Client: What surface does this minibinder cover on its target, an SRPBCC domain-containing protein from Streptomyces?

The target sequence is: MAREFEVRRDQDLPATPEQVWDAVATGAGNLGWLYPMEVEPRVGGKATRGDSTVVAWEPPHHFAVRATQDGGFSNTLTYRIESADGGASHLRMGIHWVHTGVVDDTWNWETKTDAAEKHVDFYQHSLAGYLSHFAGRPAVYVKAGRDECTDDPADFAALRR

The starting binder is: GIPENYEEMLPGYPPVEERARAAMRARFGDVPHSVRIMIFRYRDPDGRLFVYVEVIIEAYAEDNPPEPADLEEIADAAIDEVFARLRQ

A model of the two together, with the target as the first chain:
Amino acid sequence: MAREFEVRRDQDLPATPEQVWDAVATGAGNLGWLYPMEVEPRVGGKATRGDSTVVAWEPPHHFAVRATQDGGFSNTLTYRIESADGGASHLRMGIHWVHTGVVDDTWNWETKTDAAEKHVDFYQHSLAGYLSHFAGRPAVYVKAGRDECTDDPADFAALRR
Amino acid sequence: GIPENYEEMLPGYPPVEERARAAMRARFGDVPHSVRIMIFRYRDPDGRLFVYVEVIIEAYAEDNPPEPADLEEIADAAIDEVFARLRQ
């Protein structure tokens, strides 16, 4: 049975449609708020987000990429940008997953869809911050990650205090 | 990377983000920057609990940008502090 998942978010951004476009549809822009990405600026072009293909390219209003994997999974990321008053923009962003393949225990749909929503919210906040404060500035980007075993299920609650 | 089967996520951690931003100012002055921390709790196949901490730092310098290795040091110190707080 096919499974679908979709997240949609709207946000008002204090940037022109061209500035929003540069942030979401170029490698230099993505580096400032998301992560390193390269994109060929045309339908059928390649993007380095999960080895995806550009499926919409209508500057400065509509950009979309789709990645597919063996086993029947696809992930489409879509940005639609509209002008708003005062040189501002309204951005509609969405991700859409379709999974038609065999689902096994490592493909925990509830966990993966929860992760996707939290990541979208996190990056939506990052995009707004970038466009509000740093738009068009080059960035030096680093990412560090580490895990540790923990003894106590309540340890995570302690971080919230 | 980000664990596939995490049980819980914090999409930010202001106390340590603020200290990392202070470290950025102390080391690099008024260089515009951002610090973003995500924290995940997950279990391995044996059921043991793990916490994964990811720190992203960006510097938006016009001149003399910080070296990536210097930013990595601040990111690593932020990870250390999250784990220190976890063990408290």

Consultant: The binder's third strand pairs with the target backbone from Val140 to Thr150. Its side chains also reach the target's loop around Gly32, a helix bearing His119 and Phe122, and a tail containing Phe156 and Leu159. All structures and outcomes here are model predictions, not experimental findings.

Client: Taking the starting binder as the parent sequence, what does Tyr6Phe + Arg36Asp do?

Consultant: Predicted affinity falls. In the binder's opening loop, Phe6 keeps the contact with target Ala115 and adds Thr111. On the second strand, Arg36 lies against target Trp33 and Phe122 and hydrogen-bonds to the Trp33 backbone, whereas the shorter, acidic Asp36 reaches only Phe122. That may explain the decline, but the mutations are not tested separately. Neither is kept.

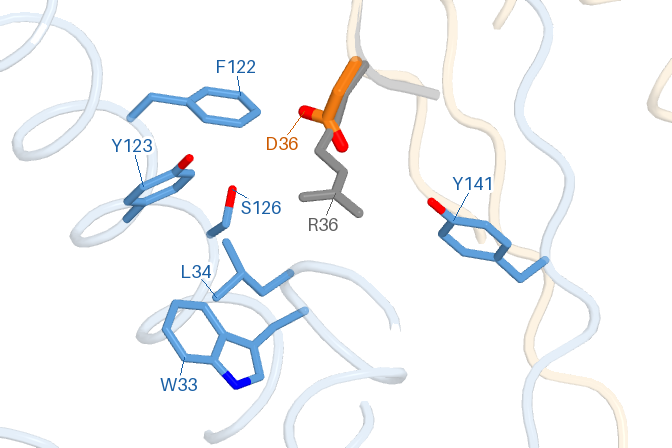
Arg36Asp near target Trp33 and Phe122, with the old side chain gray, the new one orange and target residues blue. The close-ups each come from a single predicted structure, whose polar contacts are dashed; the text counts only contacts that most of the models share.

Client: What about Glu58His, on the third strand?

Consultant: This design is predicted to bind more tightly and becomes the parent sequence. Histidine retains glutamate's contacts with target Gly32 and Tyr141, adds Trp33, and hydrogen-bonds to the Leu31 backbone. A donor probably suits this loop's carbonyl oxygens better than a carboxylate does. The gain comes even though binder Arg36 loses its bond to Trp33.

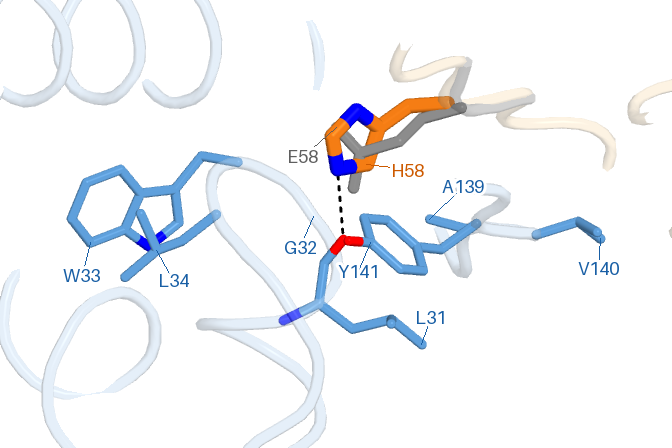
Glu58His beside target Leu31, Gly32, Trp33 and Tyr141.

Client: How does Leu10Glu fare, on the first strand?

Consultant: It is predicted to be neutral and is not kept. Leucine touches target Phe156, Leu159 and Arg160; glutamate gives up Phe156 but forms a salt bridge with Arg160. The charge pair may offset the lost hydrophobic contact.

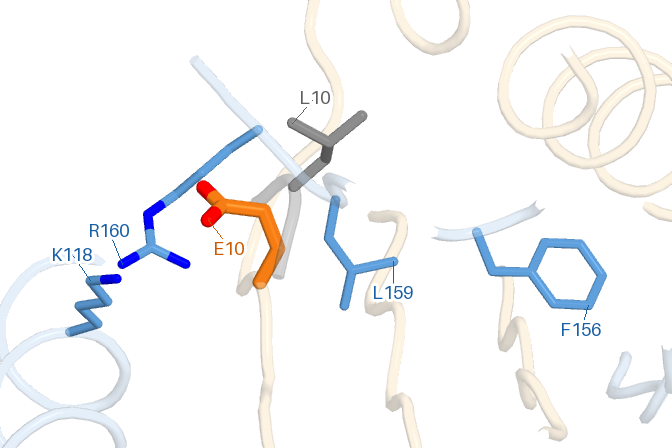
Leu10Glu with target Phe156, Leu159 and Arg160.

Client: And Met9Tyr + Phe50Arg, on the first and third strands?

Consultant: Predicted affinity is about the same, so the parent sequence stands. Tyr9 keeps methionine's contact with target Lys118, adds Ala115 and hydrogen-bonds to His119. Arg50 trades phenylalanine's contact with target Glu148 for a salt bridge to Asp147. Meanwhile binder Glu8 loses its salt bridge to target Arg160, so gains and losses may cancel.

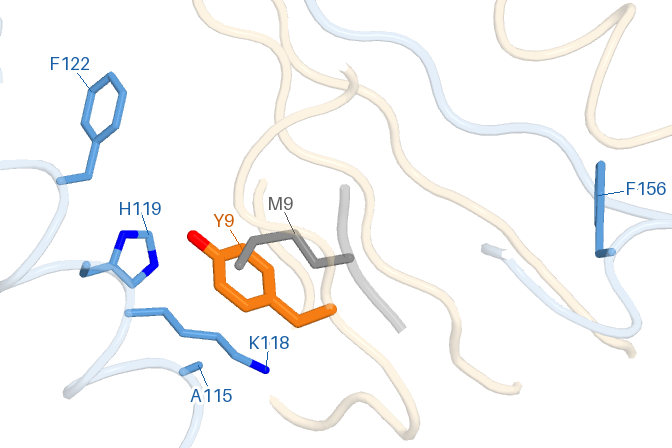
Met9Tyr near target Ala115, Lys118 and His119.

Client: What happens with Ala59Gly + Phe83Ile?

Consultant: The pair is predicted to be neutral and is left behind. Gly59 preserves the third strand's backbone bond to target Val140, which needs no side chain. On the binder's second helix, the smaller Ile83 still meets target Arg146 and Glu148 but no longer Asp147.

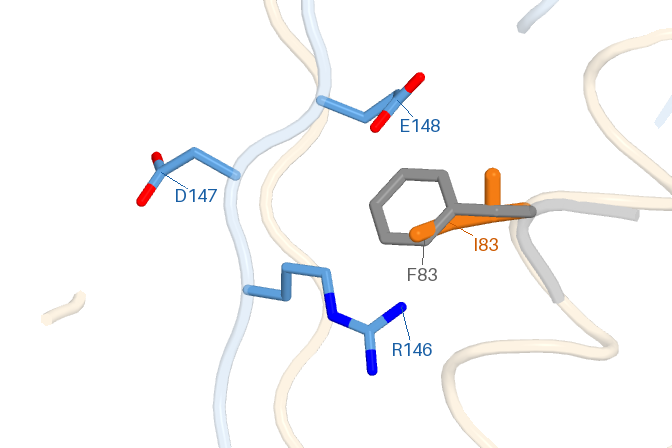
Phe83Ile against target Arg146, Asp147 and Glu148.

Client: What comes of Met38Arg + Phe50Arg?

Consultant: Predicted affinity rises, and both join His58 in the parent sequence. Met38, on the second strand, has no consistent partner, whereas Arg38 hydrogen-bonds to target His119 and rests against Phe122. Arg50 forms the salt bridge with target Asp147, this time retaining Glu148 as well as Cys149. Binder Arg36 also gains a bond to target Ser126. Since Phe50Arg is predicted to be neutral alongside Met9Tyr, Arg38's long reach and polar tip may matter, but no design isolates it.

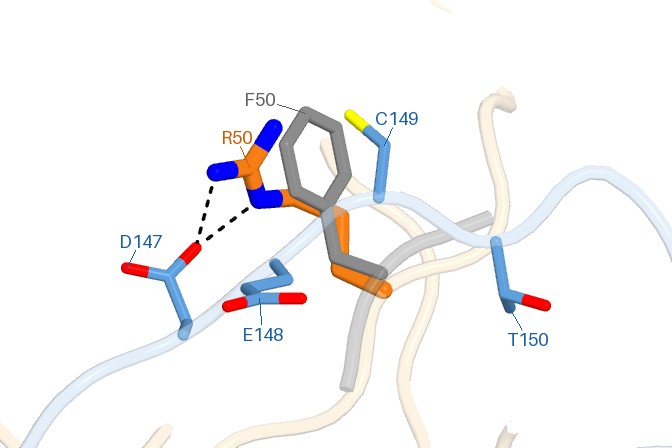
Phe50Arg beside target Asp147, Glu148 and Cys149.

Client: How about Ile56Ala, on the third strand?

Consultant: The design is predicted to bind more weakly, so Ile56 stays. Isoleucine nestles among target Phe122, Tyr141 and Lys143, while alanine only grazes the target strand. A methyl group is probably too small to fill this largely hydrophobic space.

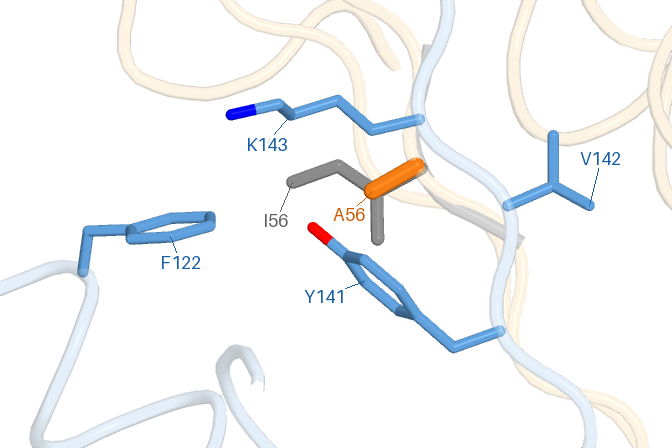
Ile56Ala among target Phe122, Tyr141 and Lys143.

Client: What does Ile2Val + Asn5Ser do in the opening loop?

Consultant: Predicted affinity hardly moves, and neither is retained. The shorter Val2 nearly loses isoleucine's contact with target His119, while Ser5 sits against Thr111, which asparagine only brushes.

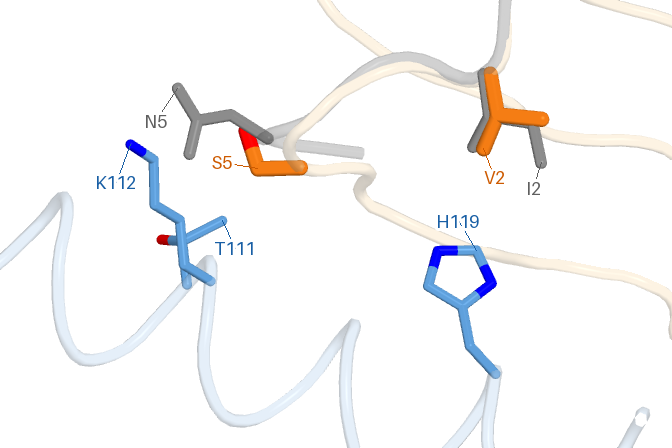
Ile2Val and Asn5Ser near target Thr111, Lys112 and His119.

Client: And Glu8Phe, on the first strand?

Consultant: It is predicted to be neutral, so Glu8 remains. Glutamate touches target Phe156, whereas the ring meets Leu159 and Arg161. Binder Arg41 and Val51 also gain contact with Leu159, so the contacts alone do not explain the flat result.

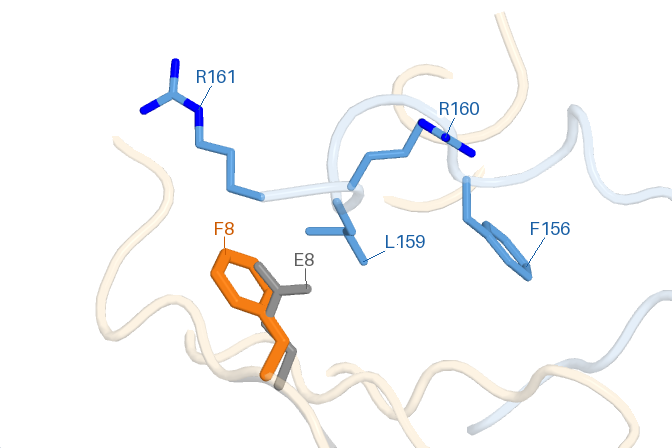
Glu8Phe with target Phe156, Leu159 and Arg161.

Client: What is the outcome for Leu10Ile + Ile79His?

Consultant: Predicted affinity stays level, and the parent sequence is unchanged. Ile10 keeps target Leu159 and exchanges Phe156 for Arg160. On the second helix, His79 covers target Ala144 through Arg146 as isoleucine does, adding a hydrogen bond to the Ala144 backbone. The cost of taking a polar ring out of water may offset that bond.

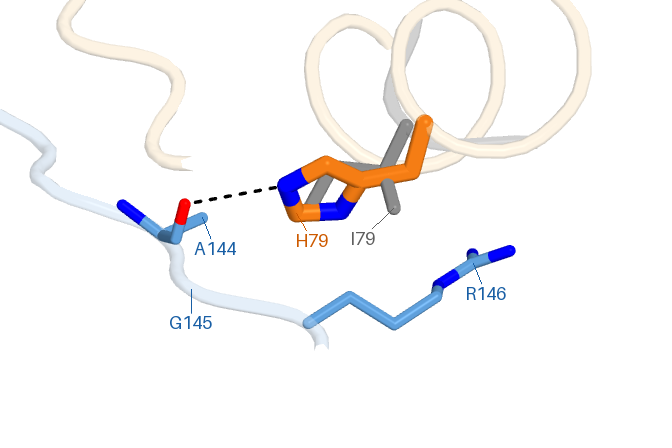
Ile79His over target Ala144, Gly145 and Arg146.

Client: How does Tyr6Glu compare?

Consultant: It is predicted to bind about as tightly and is not adopted. Tyrosine leans on target Ala115 and Lys118; glutamate keeps Ala115 and hydrogen-bonds to His119, apparently an even trade.

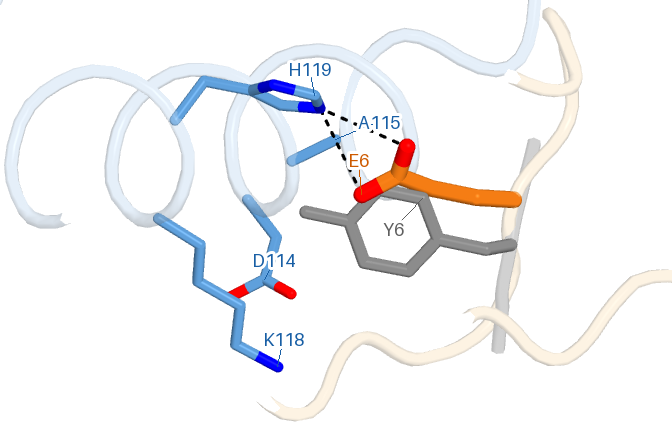
Tyr6Glu near target Ala115, Lys118 and His119.

Client: What about Glu62Asn + Ile79Val?

Consultant: There is little change in predicted affinity, so neither carries forward. In the loop after the third strand, Asn62 only skims target Pro138, where glutamate makes fuller contact. Val79 holds target Ala144 and Arg146 but loses Gly145. Together with the histidine design, this suggests position 79 tolerates some variety.

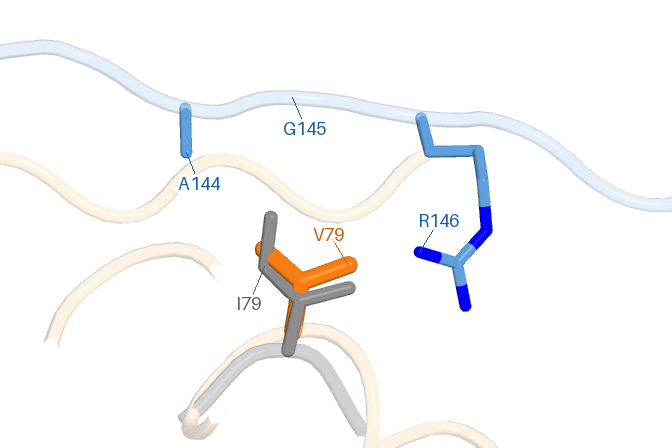
Ile79Val beside target Ala144, Gly145 and Arg146.

Client: And Ala61Ile, in that same loop?

Consultant: This mutation is predicted to be neutral and is set aside. Either side chain scarcely reaches target Pro138, so the added bulk probably has little to settle against.

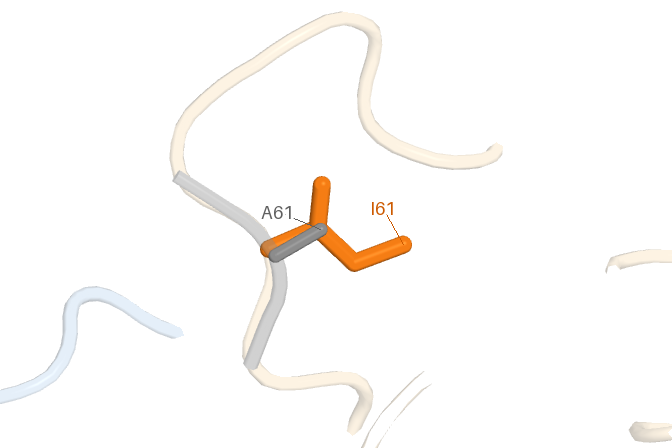
Ala61Ile, with no target residue close enough to be drawn.

Client: What does Met9Tyr + His58Arg give?

Consultant: Predicted affinity is higher, and both enter the parent sequence. Tyr9 here simply touches target Lys118, as methionine does. Arg58 preserves histidine's contacts and extends the hydrogen bonding from the target's Leu31 backbone to those of Trp33 and Leu34. A guanidinium group can donate to several carbonyls at once, which is a plausible explanation, though a contribution from Tyr9 cannot be excluded.

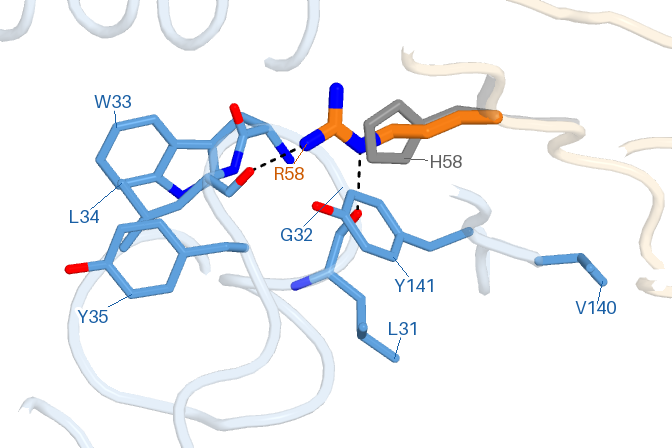
His58Arg with target Leu31, Gly32, Trp33, Leu34 and Tyr141.

Client: How does Arg85Lys + Leu86Gln fare, on the second helix?

Consultant: Predicted affinity is essentially unchanged, and the pair is not kept. Position 85 stays at the fringe of the target's tail. Gln86 retains target Leu159 and meets Asp155, but loses leucine's contact and backbone bond with Phe156. The tail may be adaptable enough to absorb this.

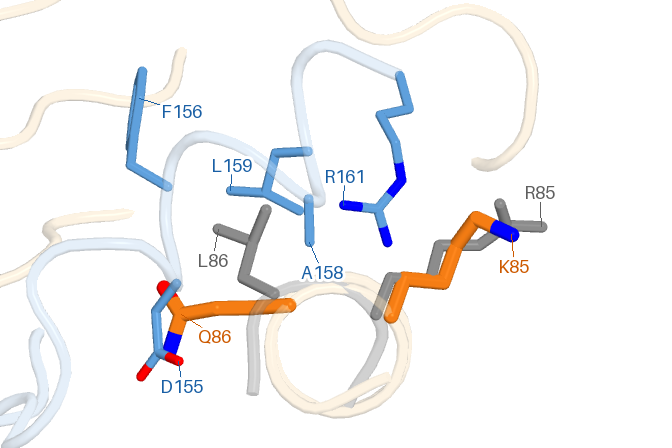
Arg85Lys and Leu86Gln near target Asp155, Phe156 and Leu159.

Client: Which design is best overall?

Consultant: The one carrying Met9Tyr + Met38Arg + Phe50Arg + Glu58Arg relative to the start. Its predicted affinity is far higher than the starting binder's, and its interface is modelled with confidence.

Its sequence is: GIPENYEEYLPGYPPVEERARAAMRARFGDVPHSVRIRIFRYRDPDGRLRVYVEVIIRAYAEDNPPEPADLEEIADAAIDEVFARLRQ

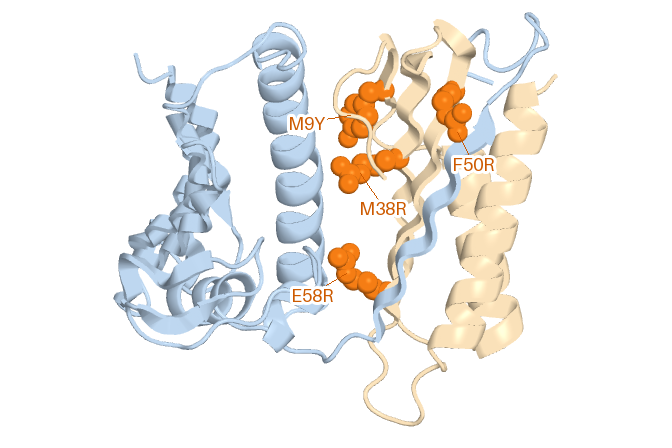
The whole final complex, with the target pale blue, the binder pale orange and side chains that differ from the start as orange spheres.

Client: So what does this target want from a binder?

Consultant: The predictions favor a strand, binder positions 49 to 59, paired with the target's backbone, with a bulky hydrophobic residue such as isoleucine at 56. Around it they favor hydrogen-bond donors: histidine or arginine at 58 for the target's Leu31 to Leu34 loop, and arginines at 36 and 38 for its helix and at 50 for its Asp147. The support for each arginine, and for Tyr9, comes from paired mutations.

They argue against shrinking position 56 to alanine, and against an acid at 58 or, less certainly, 36. The substitutions tried at binder positions 8, 10, 61, 79, 83 and 86 leave predicted affinity about level, even when they add a hydrogen bond or salt bridge.